The target is pyroglutamyl-peptidase 1 from Psyllidae.

Target sequence: MAQAVELDTDTRGETSNALDVTASFKVLITGFGPFKTHTINPSWEAVSLLPDRIPNTNIEIVKEQIQVSYNYVDVTVPALWKKYNPDLVIHVGVSDMADKITLEVCGHRDNYASEDIYRKLPPNLKCKAAELCQCTDSIDVIKTALDVESLVKEFQTNKANINQVLDIDISRVDVCVSSNAGRYLCEYIYYTSLCLDNNRCLFIHVPTINSPYSLQELTQSLLCIIYIISQGQLSK

Starting nanobody, numbered sequentially along the chain: QVQLVESGGGLVQAEGSLRLSCLVSGDEFIVFTPGWYRQAPGKQREFVARILGSGSLEYADSVRGRFTISKDNSKKTLYLQMGSLQPEDTAVYYCRLSFAESYWGQGTQVTVSS

Predicted complex (target, then binder):
């Protein structure tokens, strides 16, 4: 096939070993199932519409729905980490109080006093994954090692370029930072993944659909955040 | 894979009107950015109109004021109302959905006679 002439860089051109067709950056992203008044949770609605791959990149996206259940998180989240061995894990949840897309910087071990969808509480009101942490530091609060402040700055200052590169429009979308994810399943799943590897995970709270952002804007914002993080990792 | 099917093209006299439709087979219609493009014989495909996620409408300068883009999410249908048509509007019109990648319809011919 004449494609070799167009590429010049088949096996000999070696433009970059990090850019070969089989190399991928795998993102596991989760949204929550039904809860309270959310018969279809906005976090899952937004996540489920993400593409399986960002075109013209090696970024692969795997999507999973998580039950609003402490036991489900305890069993399933570690299994998903093992199954996919992802380069990045993002958990997405809805916040009825949020008016911006909110990046959570940390997860707390204690004070999970609200019942899940099966009316269960975690033993001692603590996240079970704390038993798996092999930290030398205090584990009552675990911060992501991702540079959330730089991510926010990049989102805010580079939107126009990213809109063009990804063919999206998040011009009116804003992001902010939080250190209090609310001591429920959102924080519980975040702490669980932080215990497994705090270098490779983030939690994102999204507002409800159309309050103020459309479903389109929510999904496109998640794509933008994935893109920013992935480009930062690949440029290292 | 999502399918895009355009309809409503045809032959119309100058100063006439046409309404194009694009039926989309999947929920990608809700989250992807919908728009219209056109390609005249011997020319590159060019932007006509699109609906942004905020609800804002964008038009090419050559059609602003004469064309109106709209959509109906419940019917997964994108529309282009074309008025004051001129021979220069003669082209194949394509529906596009874009979100990190683009999906295109097969196109519908619009021919404006003088």
């Amino acid at each position: 096939m004449a494609q070799a002439v167009e590429l010049d860089t088949d096996t000999r051109g070696e433009t970059s070993n990090a850019l070969d067709v089989t190399a991928s950056f795998k993102v596991l992203i989760t949204g929550f199932g039904p809860f309270k008044t959310h018969t279809i949770n906005p976090s899952w609605e937004a996540v489920s519409l993400l593409p399986d791959r960002i075109p013209n990149t090696n970024i692969e996206i795997v999507k999973e729905q998580i039950q609003v259940s402490y036991n489900y998180v305890d069993v399933t989240v570690p299994a998903l980490w093992k199954k996919y061995n992802p380069d990045l894990v993002i958990h997405v949840g809805v916040s009825d109080m949020a008016d911006k897309i909110t990046l959570e910087v940390c997860g707390h071990r204690d004070n999970y006093a609200s019942e899940d969808i099966y009316r269960k509480l975690p033993p001692n009101l603590k996240c079970k994954a704390a038993e798996l942490c092999q930290c030398t530091d205090s584990i009552d609060v675990i911060k992501t090692a991702l540079d959330v402040e730089s991510l926010v700055k990049e989102f805010q200052t580079n939107k126009a370029n990213i809109n063009q590169v990804l063919d999206i429009d998040i011009s009116r979308v804003d992001v902010c930072v939080s250190s209090n994810a609310g001591r429920y399943l959102c924080e519980y799943i975040y702490y669980t993944s932080l215990c497994l590897d705090n270098n490779r995970c983030l939690f994102i709270h999204v507002p409800t659909i159309n309050s103020p952002y459309s479903l389109q804007e929510l999904t496109q914002s998640l794509l933008c955040i994935i893109y920013i993080i992935s480009q930062g990792q690949l440029s290292k | 894979q999502v399918q895009l099917v355009e309809s409503g093209g045809g032959l119309v006299q100058a100063e006439g009107s046409l309404r194009l439709s694009c039926l989309v087979s999947g929920d990608e219609f809700i989250v992807f950015t919908p728009g219209w493009y056109r390609q005249a014989p011997g020319k590159q495909r060019e932007f006509v109109a699109r609906i942004l996620g905020s609800g804002s409408l964008e038009y090419a300068d050559s059609v602003r004021g004469r064309f109106t883009i709209s959509k109906d999410n419940s019917k997964k249908t994108l529309y282009l109302q074309m008025g004051s048509l001129q021979p220069e509007d003669t082209a194949v019109y394509y529906c596009r959905l874009s979100f990190a990648e683009s999906y295109w319809g097969q196109g519908t011919q619009v021919t404006v006679s003088s």

All structures and binding outcomes here come from computation, not experiment.

The first mutant carries V31N in the binder's CDR1, where Val31 rests against the target's Leu49 and Thr219 and makes a backbone hydrogen bond to its Gln216. The model predicts impaired binding, so the starting sequence remains the working design. The mutant cannot be placed reliably on the target. A polar amide is probably a poor substitute for valine beside a leucine.

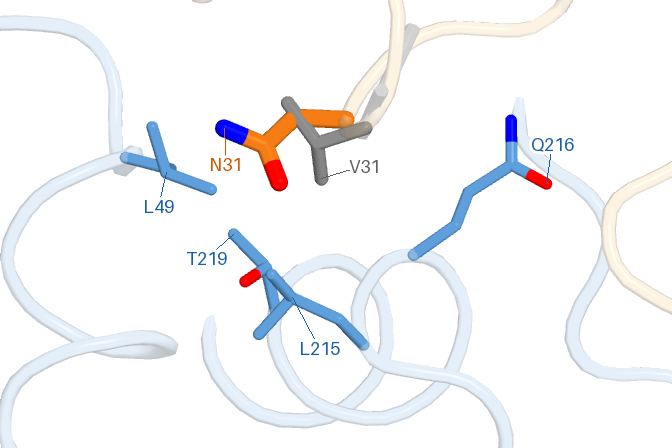
V31N laid onto the earlier design's pose, with the old side chain in gray, the new one in orange, and target residues Leu49, Leu215, Gln216 and Thr219 in blue. Each close-up shows one of several predicted models, with close polar atoms joined by dashes; the description keeps to bonds found in a majority of the models.

L52N changes a CDR2 leucine that lies against the target's Asp169. The bottom line is poorer predicted binding, and leucine stays. No clear pose emerges. Asparagine could in principle hydrogen-bond to an aspartate, but leucine's shape may matter more here.

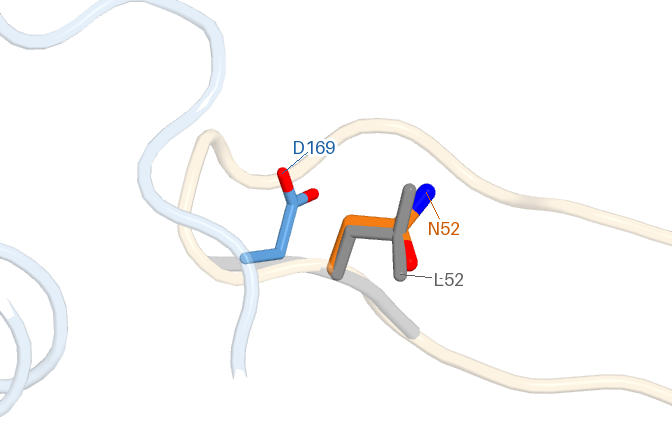
L52N, shown with the target's Asp169.

The next mutant pairs I30G with F99I. The binder's Ile30 only grazes target residues Leu215 and Gln216, while Phe99 in CDR3 nestles among the target's Pro51, Ile168, Gln220 and Leu223. If these swaps are made, binding is likely to be poorer, so neither is kept. There is no dependable pose to inspect. Isoleucine may fill that largely hydrophobic patch less well than an aromatic ring, though the glycine could also be responsible.

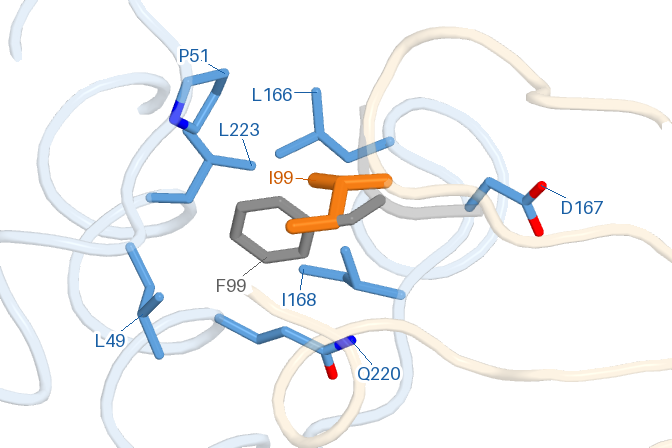
F99I laid onto the earlier pose, among target residues Leu49, Pro51, Leu166, Asp167, Ile168, Gln220 and Leu223.

D27G removes a CDR1 aspartate side chain that sits against the target's Leu49. Carrying it, the binder is predicted to bind far better, and this becomes the working design. Gly27 has no lasting contact with the target. Instead, the binder's Glu28 moves against Leu49, and its Ser102 replaces Ser98 in hydrogen-bonding to the target's Asp167. Binder residues Val31 and Gly53 lose their backbone hydrogen bonds to target Gln216. Glycine may let the loop settle more comfortably, but the contacts alone do not explain so large a gain.

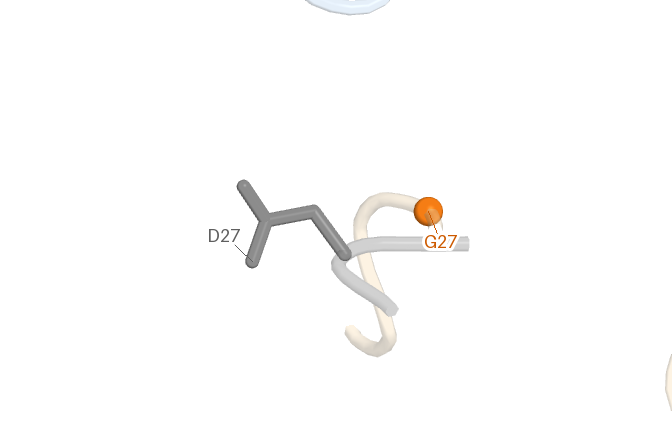
D27G with the old binder laid onto the new pose, and no target residue near enough to draw.

F32A and A100L come together. In CDR1, Phe32 makes a backbone hydrogen bond to the target's Gln216. In CDR3, Ala100 touches the target's Pro55 and forms a backbone-to-backbone hydrogen bond with its Leu166. The model reports improved binding, and both swaps join the working design.

Leu100 keeps the backbone bond and reaches across target residues Pro51, Pro55, Leu166 and Leu223, while Ala32 only brushes Gln216. Elsewhere, the binder's Gly53 gains a backbone hydrogen bond to target Asp169, and its Glu28, Ser98 and Phe99 stop packing against target Leu49, Asp167 and Thr219, respectively. Filling a hydrophobic hollow with leucine is an appealing explanation, but this mutant cannot divide the credit between the swaps.

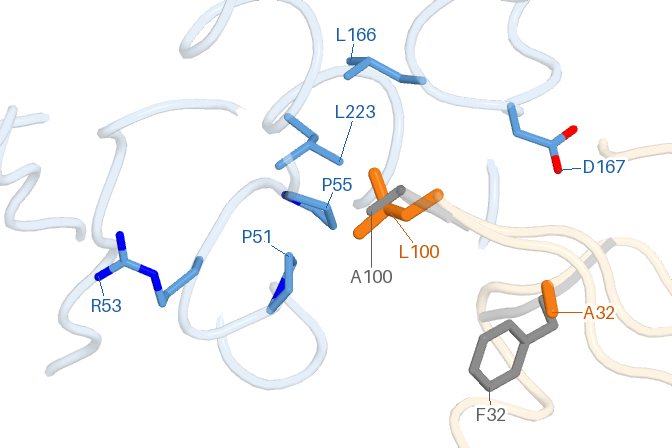
The A100L and F32A mutant, with target residues Pro51, Arg53, Pro55, Leu166, Asp167 and Leu223.

L100Y puts tyrosine in place of the leucine lying among those target prolines and leucines. The predicted result is far poorer binding, so Leu100 stays. The model finds no convincing pose, which suggests that a rigid ring with a polar tip is more than the hollow can accept.

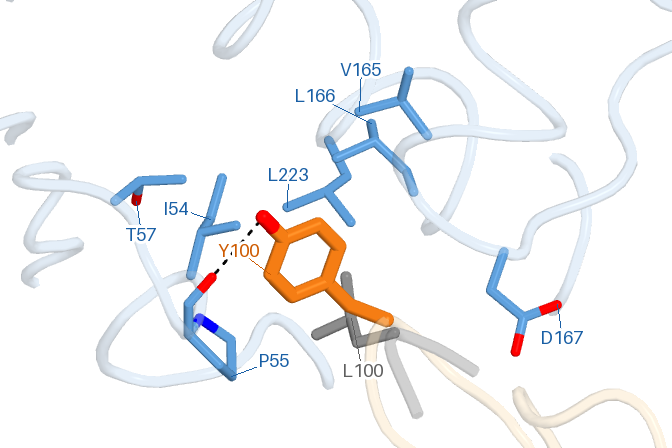
L100Y, with target residues Ile54, Pro55, Thr57, Val165, Leu166, Asp167 and Leu223.

S54A trims the hydroxyl from a CDR2 serine that leans on the target's Arg172 and makes a backbone hydrogen bond to its Glu217. With this swap, binding is likely to be weaker, and serine is retained. Ala54 still meets Arg172, but the bond to Glu217 is gone. The hydroxyl may help hold the loop in position between these charged residues.

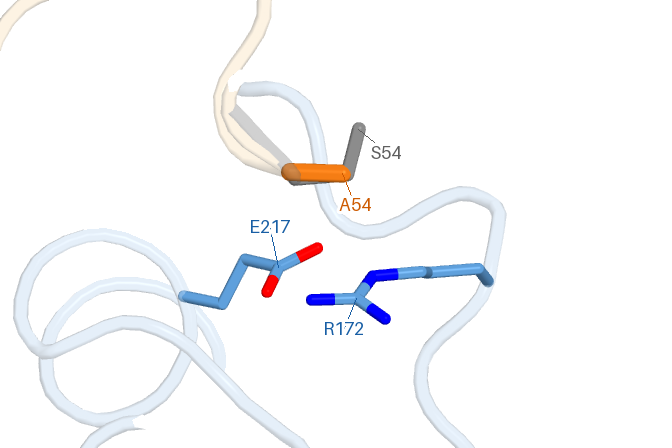
S54A, beside the target's Arg172 and Glu217.

E101D shortens a CDR3 glutamate that only skims the target's Pro55 and Asp167. Carrying it, the binder is expected to bind much like the working design, which keeps Glu101. Asp101 has just a faint contact with Asp167. The length of the acidic side chain probably matters little at this fringe of the interface.

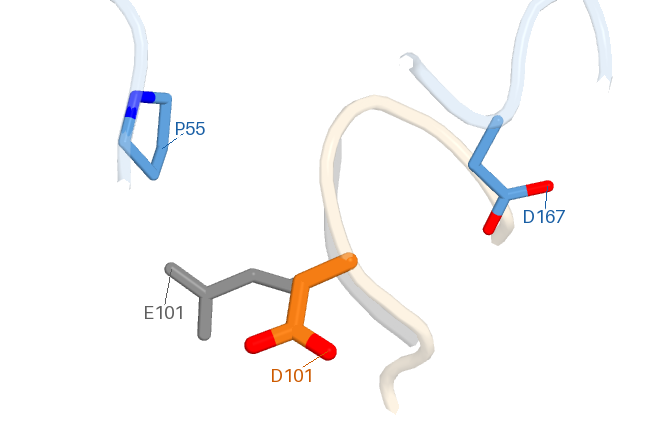
E101D, with the target's Pro55 and Asp167.

G53E adds a side chain to the CDR2 glycine whose backbone hydrogen-bonds to the target's Asp169 and Ser214. The model predicts severely impaired binding, and the swap is dropped. No reliable pose is found. Glutamate plausibly crowds a close backbone approach while bringing negative charge near the target's Asp169 and Glu217.

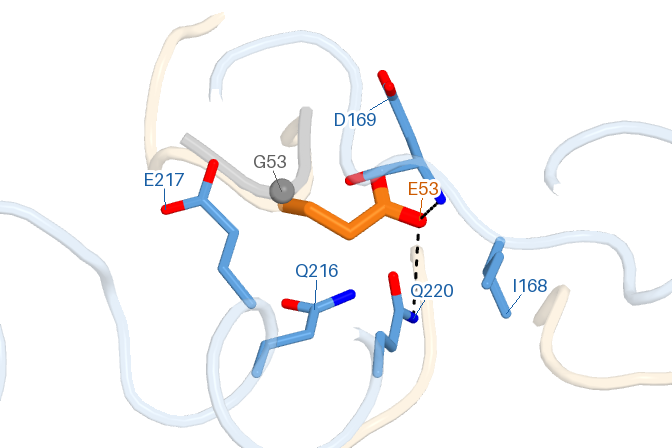
G53E, among target residues Ile168, Asp169, Gln216, Glu217 and Gln220.

E28L replaces a CDR1 glutamate that by now has no persistent contact with the target. The computed verdict is improved binding, and Leu28 enters the working design. It makes no steady contact either. Elsewhere, the binder's Ser98 regains its hydrogen bond to target Asp167, and its Val31 comes away from target Leu49. Shedding negative charge might help at a site with several acidic residues, but the contacts offer no clear explanation.

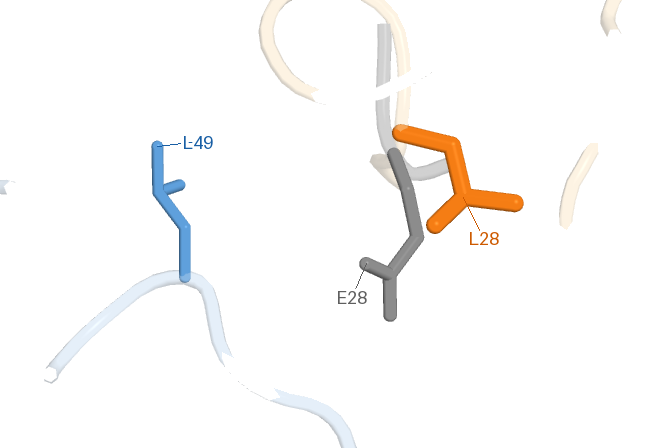
E28L, shown with the target's Leu49.

L52I and L100V change two binder leucines at once. Leu52 now only brushes the target's Asp169, while Leu100 spans its Pro51, Pro55, Leu166 and Leu223. If both swaps are made, binding is likely to be far poorer, so both leucines stay.

Ile52 lightly touches target Asp169 and Gln216. Val100 keeps Pro55, Leu166 and the backbone bond, but falls short of Pro51 and Leu223. The binder does gain contacts, with Ser98 and Glu101 packing against target Asp167 and Pro55, respectively, and Ser102 hydrogen-bonding to Asp167. These may not make up for an underfilled hollow, although the isoleucine could share the blame.

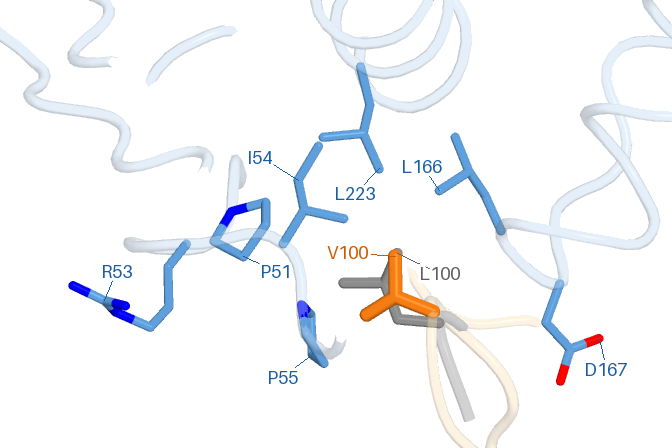
L100V, with target residues Pro51, Arg53, Ile54, Pro55, Leu166, Asp167 and Leu223.

Another pair combines L52H, at the same leucine near target Asp169, with S98Y, at the CDR3 serine that hydrogen-bonds to target Asp167. Carrying both, the binder is predicted to bind far worse than the working design, and neither is adopted. Its pose is uncertain. Tyrosine may be too bulky for the serine's place, but its effect cannot be separated from the histidine's.

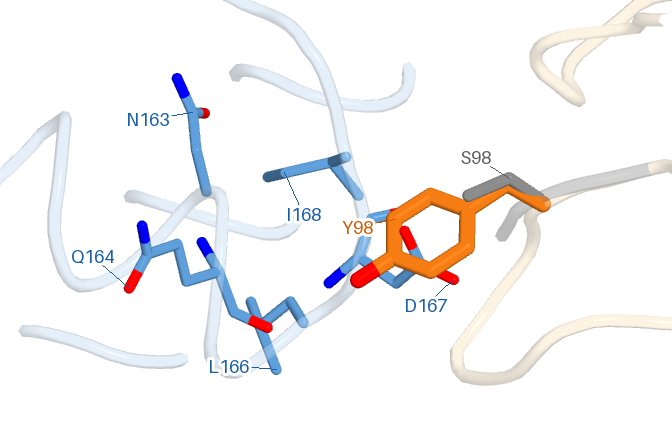
S98Y laid onto the earlier pose, with target residues Asn163, Gln164, Leu166, Asp167 and Ile168.

S54Q returns to the binder serine that contacts the target's Arg172 and Glu217. The model points to greatly impaired binding, so Ser54 remains. Like alanine, glutamine keeps the Arg172 contact and loses the backbone bond to Glu217. Together, the two mutants suggest that this spot needs a side chain that is both small and polar.

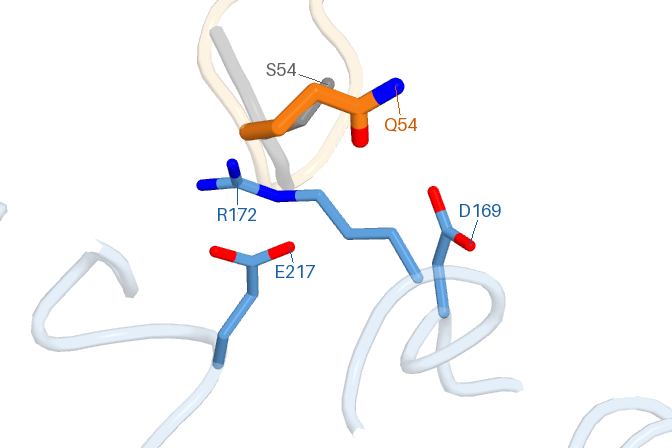
S54Q, with the target's Asp169, Arg172 and Glu217.

A32Q enlarges the CDR1 alanine that just reaches the target's Gln216. The bottom line is much poorer predicted binding, and alanine is kept. Gln32 likewise only grazes Gln216, while the binder's Leu28 and Val31 gain contact with target Leu49. These contacts do not account for the loss, though a longer side chain might disturb the binder's own loops.

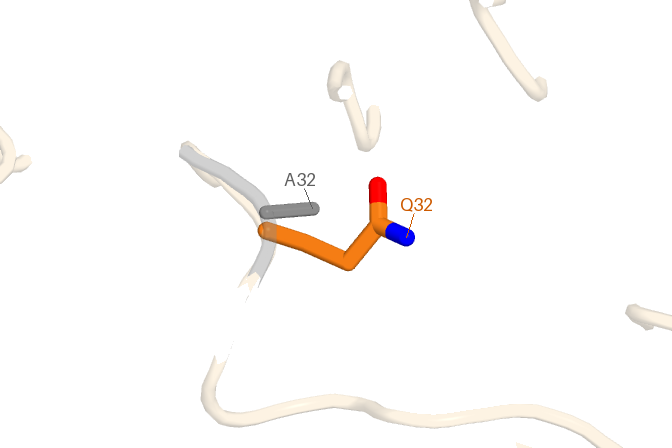
A32Q, with no target residue close enough to draw.

The best design overall carries D27G, E28L, F32A and A100L. It is predicted to bind far better than the starting nanobody, with a confidently modelled interface.

Final sequence: QVQLVESGGGLVQAEGSLRLSCLVSGGLFIVATPGWYRQAPGKQREFVARILGSGSLEYADSVRGRFTISKDNSKKTLYLQMGSLQPEDTAVYYCRLSFLESYWGQGTQVTVSS

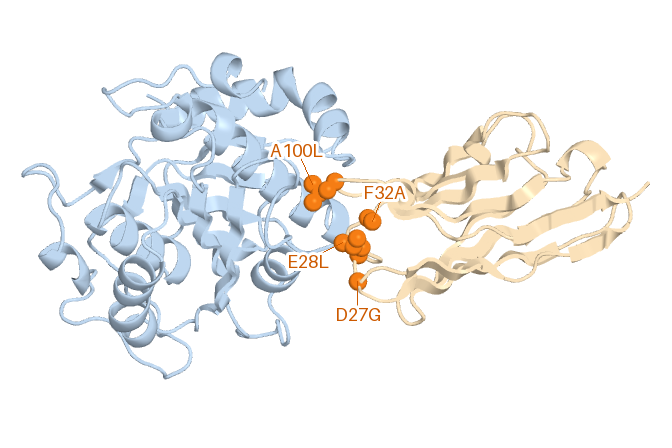
The whole final complex, with the target in pale blue, the binder in pale orange, and side chains that differ from the start as orange spheres.

Against this target, the predictions favor a hydrophobic pair in CDR3. Phe99 covers the target's Pro51, Ile168, Gln220 and Leu223, and Leu100 fills the neighboring hollow while pairing its backbone with target Leu166. Beside them, the binder's Arg96 forms a salt bridge and its small Ser98 a hydrogen bond with target Asp167. In CDR2, they favor leucine at 52, glycine at 53 for backbone bonds to target Asp169 and Ser214, and serine at 54 against target Arg172 and Glu217.

In CDR1, the modelled interface uses nonpolar Ile30 against target Leu49 and Leu215, Val31 against target Thr219 with a backbone bond to Gln220, and Thr33 to hydrogen-bond with target Gln216. Glycine at 27 and leucine at 28 are preferred to the original acids despite making no steady contact, and alanine is preferred to glutamine at 32. The predictions argue against asparagine at binder positions 31 or 52, glutamate at 53, alanine or glutamine at 54, and tyrosine at 100. Shrinking 99 or 100 and enlarging 98 also look risky, though that evidence comes only from paired swaps.